Substitutions in an antibody Fv against a DUF2283 domain-containing protein

The starting design is an antibody Fv that the model cannot place with confidence on its target, a DUF2283 domain-containing protein from Actinomycetes. Every structure and every effect on binding described here is a computed prediction, not a measurement.

Target: MTPIRVRYDADADAAYFCFADVIHPGEAVLTVPVGGVSIDGIVNLDVDAQGRLLGLEVLNARRLLRPEILPSE

Starting design: VH: QVQLVQSGAEVRKPGASVTVSCKTSGYNFAIYNYVWVRQAPGQGLEWMGVIKRVFGRQYFAQKFKGRVTLTRDTSTSTVFMELSSLRSDDTAIYYCARESYVESGDDSSYVLEFWGQGTLVTVSS VL: DIVMTQSPLSLPVTPGEAASISCRSSQSLRFLFVPNYLDWYLQKPGQSPQLLIYLASNRATGVPHRFSGSGSGTEFTLKISRVEAEDVGVYYCMQSLIGHTFGQGTKVEIK

This is the structural model for those sequences.
Amino acid sequence: MTPIRVRYDADADAAYFCFADVIHPGEAVLTVPVGGVSIDGIVNLDVDAQGRLLGLEVLNARRLLRPEILPSE
Amino acid sequence: QVQLVQSGAEVRKPGASVTVSCKTSGYNFAIYNYVWVRQAPGQGLEWMGVIKRVFGRQYFAQKFKGRVTLTRDTSTSTVFMELSSLRSDDTAIYYCARESYVESGDDSSYVLEFWGQGTLVTVSS
Amino acid sequence: DIVMTQSPLSLPVTPGEAASISCRSSQSLRFLFVPNYLDWYLQKPGQSPQLLIYLASNRATGVPHRFSGSGSGTEFTLKISRVEAEDVGVYYCMQSLIGHTFGQGTKVEIK
């Protein structure tokens, strides 16, 4: 079982779920916000040139995510 | 009210570096991405790069990779753009802009809604 | 990179007349079921750019209804139904699907 790395930025209240071991600068060619949902935050999909999901960015993370998902300080 | 105020005009010689600052106010600085766009005299707009809200991740147009560095200082709500190894064709007005989230029905995107006033950088021998 | 091609590059107009600006992309700006990642900006003389239209056809806040956007895939149009003196400037389309690319700009002038 390969754990998914989760990073948290407290200043932005944003979490990032990494689906690749390394995401190089410029590798994410497309960022797609998820629209049309009634949630108090934004989910962004980072996608490579082949249409594969590289990661998820969650804004308003402490509202949208259960506390145990976020890395402890 | 959302404001982006850029530093003043700069003059440099070829081979030097320049840093342009973009100080923001009127909103929560930390939750937005910041884009830099330039415009050479008499020319069109050219997208340079973005610094993302999450850990200051940076993405650049290919032509600028290796020469541009974007940084941010949350304590002063300021974004910085440094361009190195300057050439005469880097003479341009440099704009910072803030990304804004927009929706239309079920669809969504990011747009450049708020712009700084621009900073003229002149590179001459 | 996606190339954005605008036409015409210069557009002299008489106030009160309609104007139409075309923008063509080198590949489709549609991804999955999300509509076209195409925005329009206006740069008035001596000013910073301002957003006019997003997602091909939506007016940004405060943009007069005389501005309308249309198109899909690779072909897009900005129309000004009745040009006013304050509409002079350079109009840019921009794609945001893969990276970000501006068109060359269309200069609208009163003749």
């Amino acid at each position: 079982m390969t754990p998914i790395r989760v990073r948290y930025d407290a200043d932005a209240d944003a979490a990032y779920f990494c689906f690749a071991d390394v995401i190089h600068p410029g590798e994410a060619v497309l960022t797609v916000p998820v629209g049309g949902v009634s949630i108090d935050g934004i989910v962004n999909l980072d996608v490579d040139a082949q249409g594969r999901l590289l990661g998820l960015e969650v804004l308003n993370a402490r509202r949208l995510l259960r506390p145990e998902i976020l890395p402890s300080e | 009210q959302v404001q982006l105020v850029q530093s003043g005009a700069e003059v440099r010689k070829p081979g030097a570096s320049v840093t342009v600052s973009c100080k923001t106010s009127g909103y929560n600085f930390a939750i937005y991405n910041y884009v830099w766009v330039r415009q050479a005299p008499g020319q069109g707009l050219e997208w340079m790069g973005v610094i993302k809200r999450v850990f200051g991740r940076q993405y650049f147009a290919q032509k600028f990779k290796g020469r541009v560095t974007l940084t941010r200082d949350t304590s002063t709500s300021t974004v910085f753009m440094e361009l190195s190894s300057l050439r005469s064709d880097d003479t341009a007005i440099y704009y910072c802009a803030r990304e804004s989230y927009v929706e239309s029905g079920d669809d969504s995107s990011y747009v450049l809604e708020f712009w700084g006033q621009g900073t003229l950088v002149t590179v001459s021998s | 990179d996606i190339v954005m091609t605008q036409s015409p590059l210069s557009l002299p107009v008489t106030p009160g007349e309609a104007a139409s600006i075309s923008c063509r992309s080198s590949q489709s700006l549609r991804f999955l079921f999300v509509p076209n990642y195409l925005d329009w900006y206006l740069q008035k003389p001596g000013q910073s750019p301002q957003l006019l239209i997003y997602l091909a056809s939506n007016r940004a806040t405060g943009v007069p209804h005389r501005f309308s956007g249309s198109g899909s895939g690779t072909e897009f149009t900005l129309k000004i139904s009745r040009v006013e003196a304050e509409d002079v400037g350079v109009y840019y389309c921009m794609q945001s699907l893969i990276g970000h690319t501006f068109g060359q700009g269309t200069k609208v002038e009163i003749k």

Residues are numbered sequentially along each chain, without an antibody numbering scheme. Binder residues are marked VH or VL. Each trial is made from, and compared with, the parent sequence, meaning the best design so far.

Trial 1 changes VH Phe55 to Tyr in CDR-H2 and VH Ser108 to Gly in CDR-H3. Predicted binding is about the same. One substitution adds a hydroxyl and the other removes one, but neither design has a reliable pose in which to judge them. The parent sequence stays.

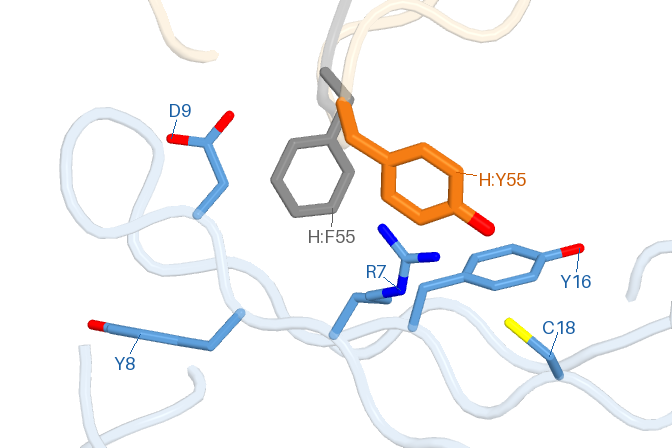
VH Phe55 to Tyr, with the old side chain gray, the new one orange, and target Arg7, Tyr8, Asp9 and Tyr16 in blue. The close-ups each come from a single predicted structure, whose polar contacts are dashed; the text goes by what most predictions agree on, which may be fewer bonds.

Trial 2, VH Asp106 to Glu with VH Tyr110 to Glu, is predicted to be harmful. Both lie in CDR-H3, where one acid grows longer and another replaces an aromatic ring. The pose remains uncertain, and the pair is dropped.

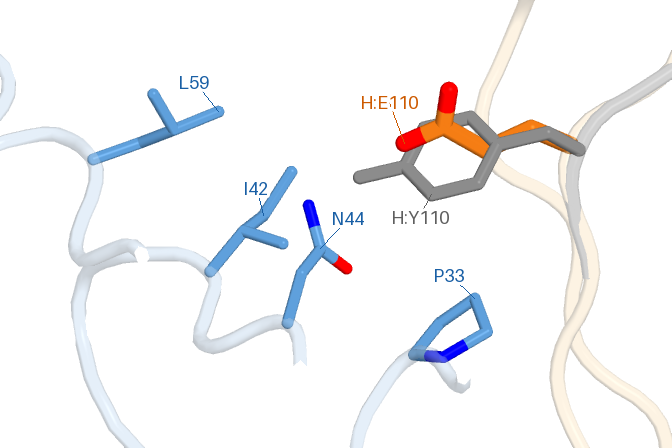
VH Tyr110 to Glu, with target Pro33, Ile42, Asn44 and Leu59.

In trial 3, VH Arg57 to Val in CDR-H2 and VH Tyr110 to Thr are together expected to hurt. Two large side chains become short, branched ones. No trustworthy contacts show which loss matters, and neither substitution is kept.

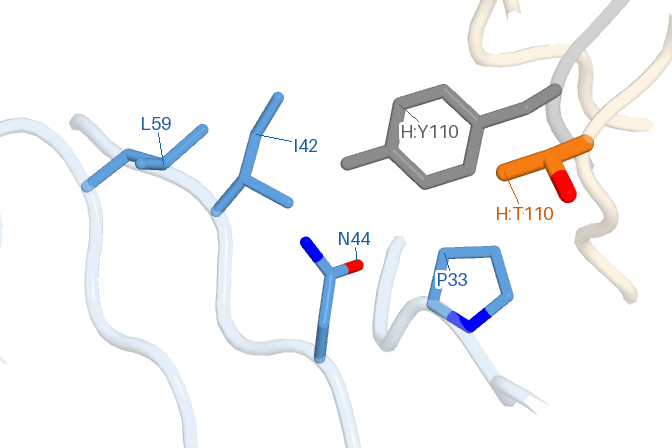
VH Tyr110 to Thr beside target Pro33, Ile42, Asn44 and Leu59.

Trial 4 pairs VH Phe55 to Gln with VH Tyr110 to Phe, and predicted binding is weaker. The Fv, still unplaced, loses a ring at one site and a hydroxyl at the other. Either could be responsible, and both substitutions are discarded.

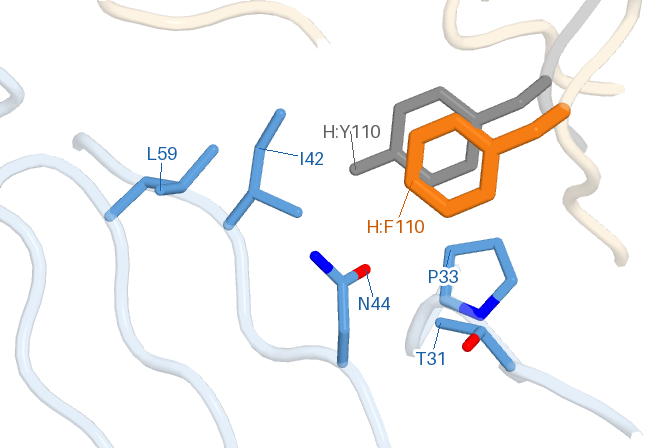
VH Tyr110 to Phe, with target Thr31, Pro33, Ile42 and Asn44.

Trial 5 makes VH Ala30 to Lys in CDR-H1 and VH Tyr101 to Gly in CDR-H3, a combination predicted to be harmful. Lysine adds bulk and charge, while glycine removes a ring and may loosen the loop. There is no dependable pose to separate these effects, and the parent sequence stands.

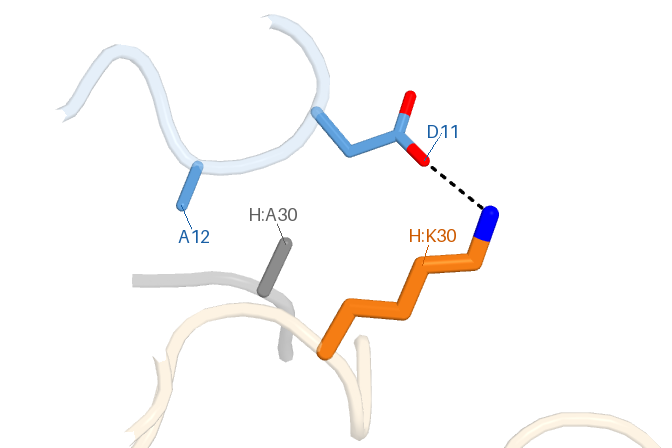
VH Ala30 to Lys, with target Asp11 and Ala12.

Trial 6 tests VH Tyr110 to Met alone, and it is expected to hurt. The pose is unresolved, but the result suggests that a flexible hydrophobic chain cannot stand in for this tyrosine, which is retained.

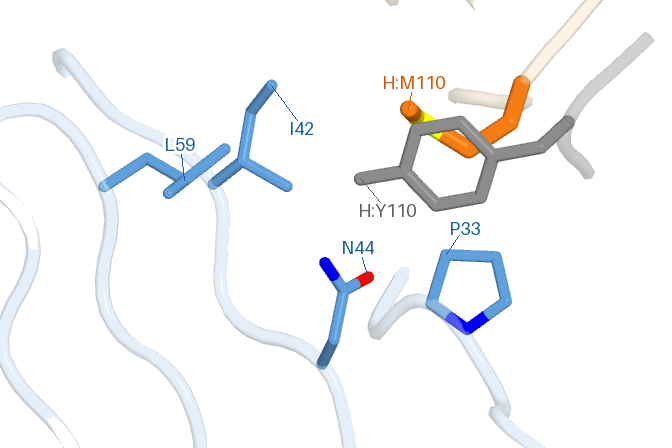
VH Tyr110 to Met near target Pro33, Ile42, Asn44 and Leu59.

Trial 7, VH Lys52 to His with VH Tyr59 to Met, is predicted to be harmless. These CDR-H2 substitutions bring no clear gain and no settled pose, so their tolerance says little about an interface. They are not carried forward.

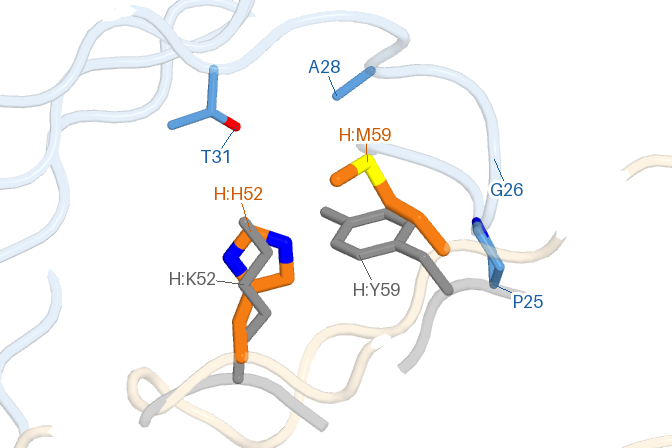
VH Tyr59 to Met and VH Lys52 to His, with target Pro25, Gly26, Ala28 and Thr31.

With VH Ile31 to Trp in CDR-H1 and VH Tyr110 to Asn in trial 8, predicted binding is weaker. Asparagine can form hydrogen bonds but lacks tyrosine's reach and flat surface, and the tryptophan adds considerable bulk. No reliable contacts decide between these explanations, and the pair is set aside.

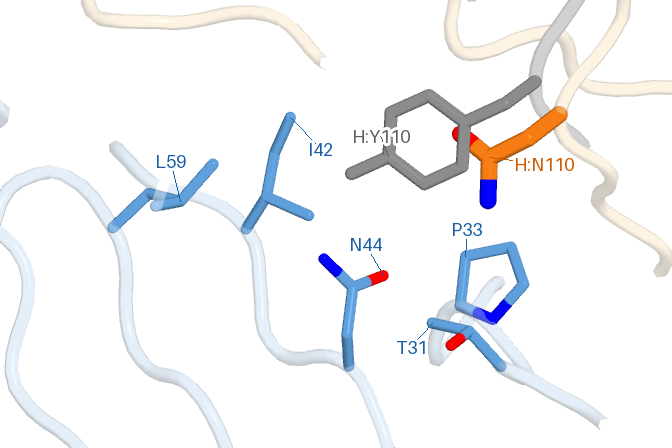
VH Tyr110 to Asn, with target Thr31, Pro33, Ile42 and Asn44.

Trial 9 isolates VH Ser108 to Gly, which is predicted to be harmful. Extra loop flexibility is a possible cause, although the same substitution showed no net cost alongside VH Tyr55 in trial 1. The uncertain poses leave that difference unexplained, and serine stays.

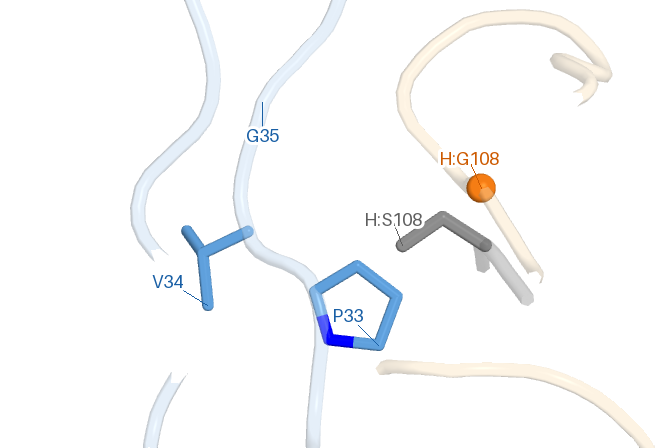
VH Ser108 to Gly beside target Pro33, Val34 and Gly35.

In trial 10, VH Tyr110 to Val is expected to hurt. The Fv again lacks a credible pose, and the substitution is dropped. Like methionine, valine suggests that hydrophobicity alone does not supply what the tyrosine offers.

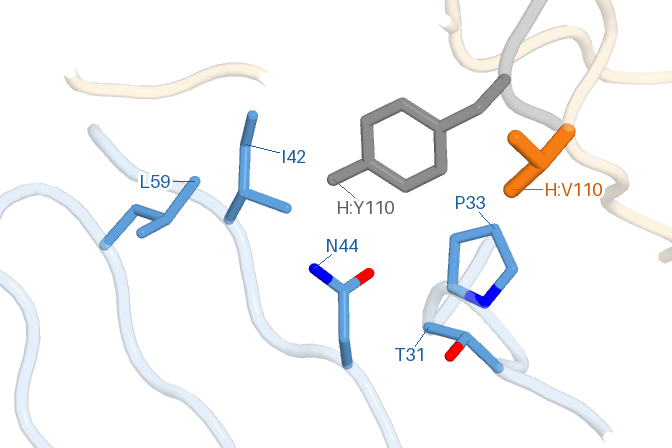
VH Tyr110 to Val, with target Thr31, Pro33, Ile42 and Asn44.

Trial 11 changes VL Tyr37 to Phe in CDR-L1 and VL Ile98 to Arg in CDR-L3. Predicted binding is stronger, and the Fv now takes a defined position. VL Phe37 rests against target Leu30, while VL Arg98 only grazes target Ala49. A ring without a hydroxyl plausibly suits the leucine's nonpolar surface, but neither substitution is tested alone. This design becomes the parent sequence.

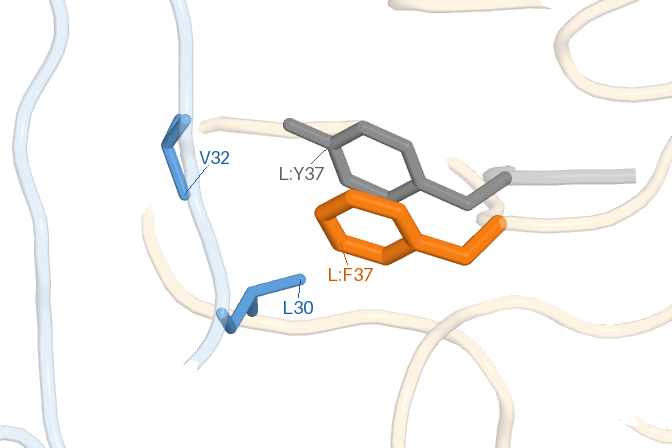
VL Tyr37 to Phe, with target Leu30 and Val32.

Trial 12 combines VH Lys52 to Asp with VH Arg57 to Phe, and predicted binding is much weaker. In the parent sequence, VH Lys52 hydrogen-bonds to target Thr31, and VH Arg57 lies against target Tyr16 and forms a salt bridge with target Asp46. After the change, the pose is no longer reliable. Removing two positive charges and adding a negative one may be unfavorable against this acidic target, though the blame cannot be divided. The pair is rejected.

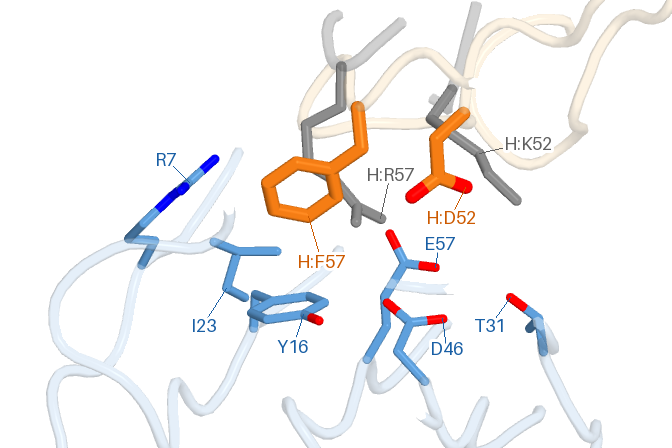
VH Arg57 to Phe and VH Lys52 to Asp, with target Tyr16, Ile23, Thr31 and Asp46.

Trial 13, VH Ser108 to Pro, is predicted to be harmless. The serine touches target Pro33 and hydrogen-bonds to its backbone. Proline gives up that bond but contacts both target Pro33 and Gly35, and the backbone of VH Phe55 gains a hydrogen bond to target Asp9. The gains and loss appear to balance, so the parent sequence is unchanged.

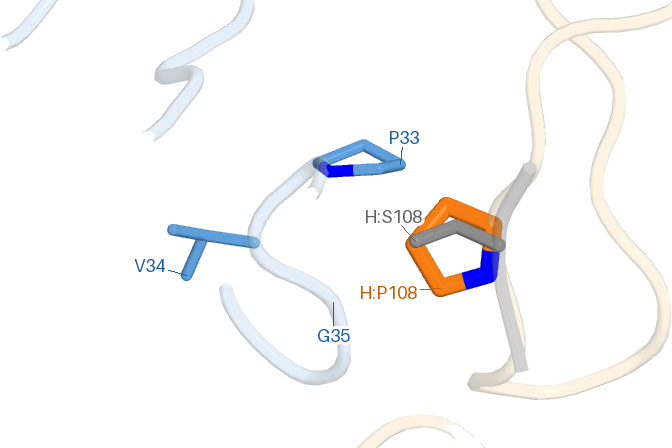
VH Ser108 to Pro, with target Pro33, Val34 and Gly35.

In trial 14, VH Arg57 to Trp is expected to help greatly. Tryptophan keeps the contact with target Tyr16 but forfeits the salt bridge to target Asp46. Its neighbors shift too: VH Arg53 meets target Ala12, VH Val54 moves from target Glu57 to Asp9, and the VH Phe55 backbone hydrogen-bonds to that aspartate. VH Ser108 loses its packing against target Pro33.

The broad indole may seat CDR-H2 better than a flexible arginine does. The new backbone bond is unlikely to be the whole reason, since it also appeared in trial 13 without benefit. Valine and phenylalanine were tried here only with other substitutions, so their own merits are unknown. VH Trp57 joins the parent sequence.

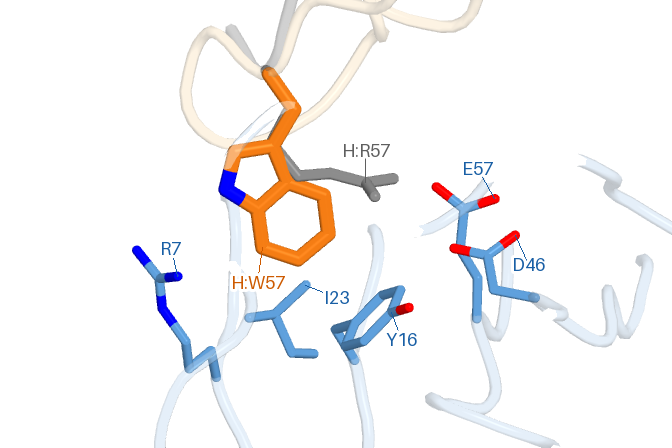
VH Arg57 to Trp, with target Tyr16, Ile23 and Asp46.

Trial 15 makes VL Leu97 to Gly and VL Gly99 to Tyr in CDR-L3, and the pair is predicted to be helpful. Before, these positions only brush target Leu30 and Val29, respectively. VL Gly97 remains marginal, but VL Tyr99 lies against target Val29, forms a backbone-to-backbone hydrogen bond with it, and also hydrogen-bonds to the backbone of target Gly26.

Elsewhere, VH Trp57 reaches target Pro25, VH Ser108 regains target Pro33, and VL Val34 replaces VL Phe33 against target Val32. VL Arg98 loses a hydrogen bond to the backbone of target Ala49. The tyrosine seems to anchor the loop on the target strand, and the glycine may give it room, so the credit belongs to the pair. Both enter the parent sequence.

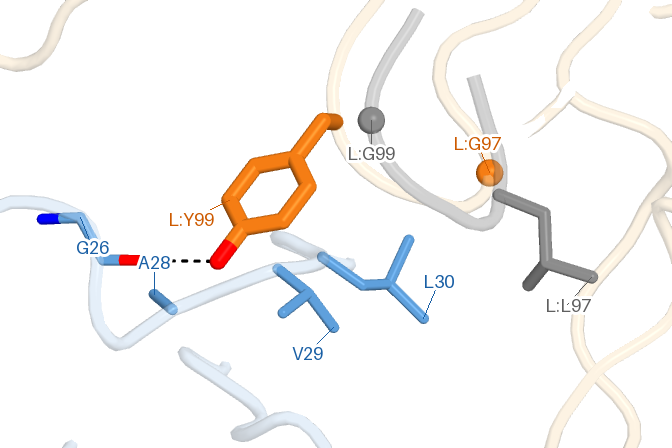
VL Gly99 to Tyr and VL Leu97 to Gly, with target Gly26, Ala28, Val29 and Leu30.

Trial 16 tests VH Phe55 to Tyr alone, and predicted binding is much weaker. The phenylalanine sits against target Arg7, Tyr8, Asp9 and Tyr16. Tyrosine keeps the bond from its backbone to target Asp9 and adds one to the backbone of target Tyr8, but loses target Tyr16. VH Trp57 comes away from target Ile23 and Pro25, VH Val54 slips from target Asp9 to Glu57, and VH Tyr101 gains a hydrogen bond to the backbone of target Gly35.

Accommodating the hydroxyl apparently displaces CDR-H2, costing more in packing than the new bonds return. Trial 1, with a second substitution and no settled pose, may have had no such fit to disturb. Phenylalanine stays.

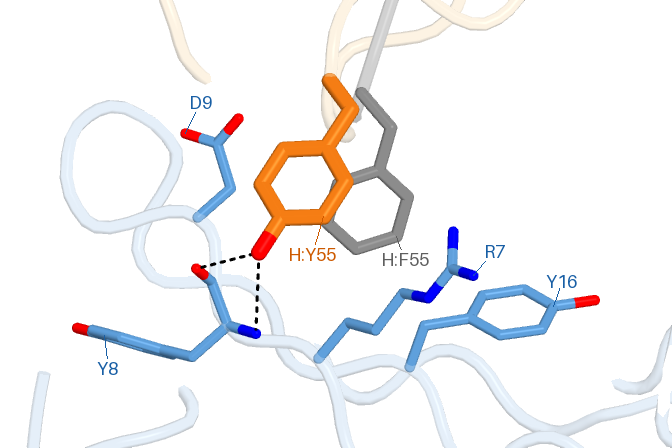
VH Phe55 to Tyr, with target Arg7, Tyr8, Asp9 and Tyr16.

Trial 17 changes VL Leu32 to Val in CDR-L1, and predicted binding is essentially unchanged. The leucine touches target Gly51, whereas the shorter valine makes no consistent contact, and VL Val34 also loses target Val32. These contacts seem to contribute little, and the parent sequence is kept.

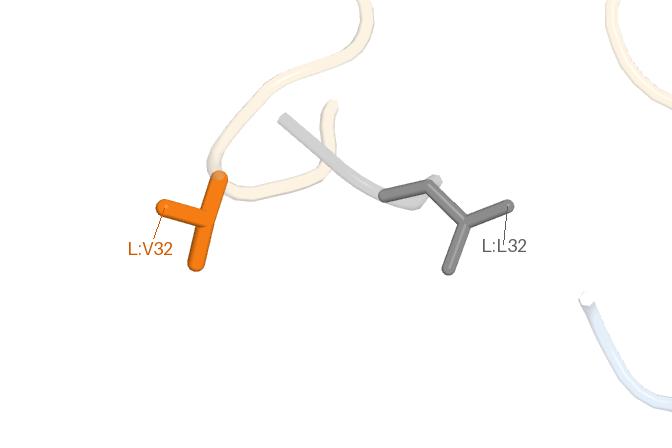
VL Leu32 to Val, with the old binder laid onto the new pose and no target residue near enough to draw.

The best design is that of trial 15, carrying VH Arg57 to Trp together with VL Tyr37 to Phe, Leu97 to Gly, Ile98 to Arg and Gly99 to Tyr. Its predicted binding is much stronger than that of the start, and its interface is modelled with confidence.

Final design: VH: QVQLVQSGAEVRKPGASVTVSCKTSGYNFAIYNYVWVRQAPGQGLEWMGVIKRVFGWQYFAQKFKGRVTLTRDTSTSTVFMELSSLRSDDTAIYYCARESYVESGDDSSYVLEFWGQGTLVTVSS VL: DIVMTQSPLSLPVTPGEAASISCRSSQSLRFLFVPNFLDWYLQKPGQSPQLLIYLASNRATGVPHRFSGSGSGTEFTLKISRVEAEDVGVYYCMQSGRYHTFGQGTKVEIK

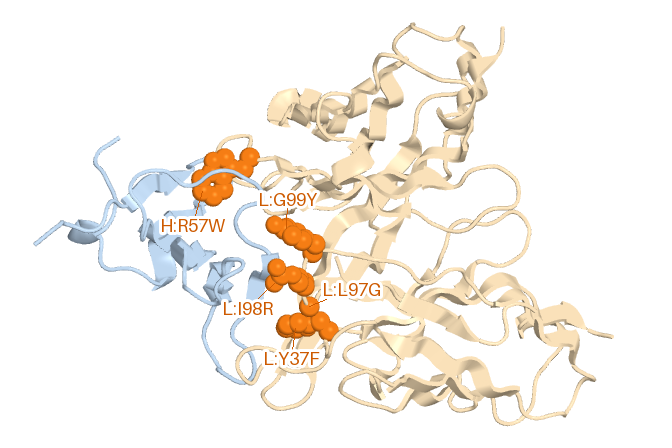
The whole final complex, with the target pale blue, the binder pale orange and the side chains that differ from the start as orange spheres.

Against this target, the predictions favor aromatic side chains laid across its strands and adjoining loops. The clearest preferences are in CDR-H2: VH Trp57 over target Tyr16, Ile23 and Pro25, and VH Phe55, without a hydroxyl, over target Arg7 to Asp9 and Tyr16. Nearby, VH Arg53, never varied, supplies a salt bridge to target Glu57.

In CDR-H3, they favor tyrosine at VH position 110, where it lies against target Pro33 and Asn44 and hydrogen-bonds to the asparagine. Every design that replaced it fared worse, though all were tried before the pose settled. VH Tyr101 covers target Pro33 and Ile42, and VH position 108 accepts serine or proline. On the light chain, the favored arrangement has nonpolar VL Phe37 against target Leu30 and Val32, and VL Tyr99 bonding to the backbone of target Gly26 and Val29, each introduced with a partner substitution.

The predictions argue against replacing VH Tyr110, against glycine alone at VH position 108, and against combining VH Asp52 with VH Phe57. They also caution against adding a hydrogen bond, or preserving a salt bridge, at the expense of a well-seated ring.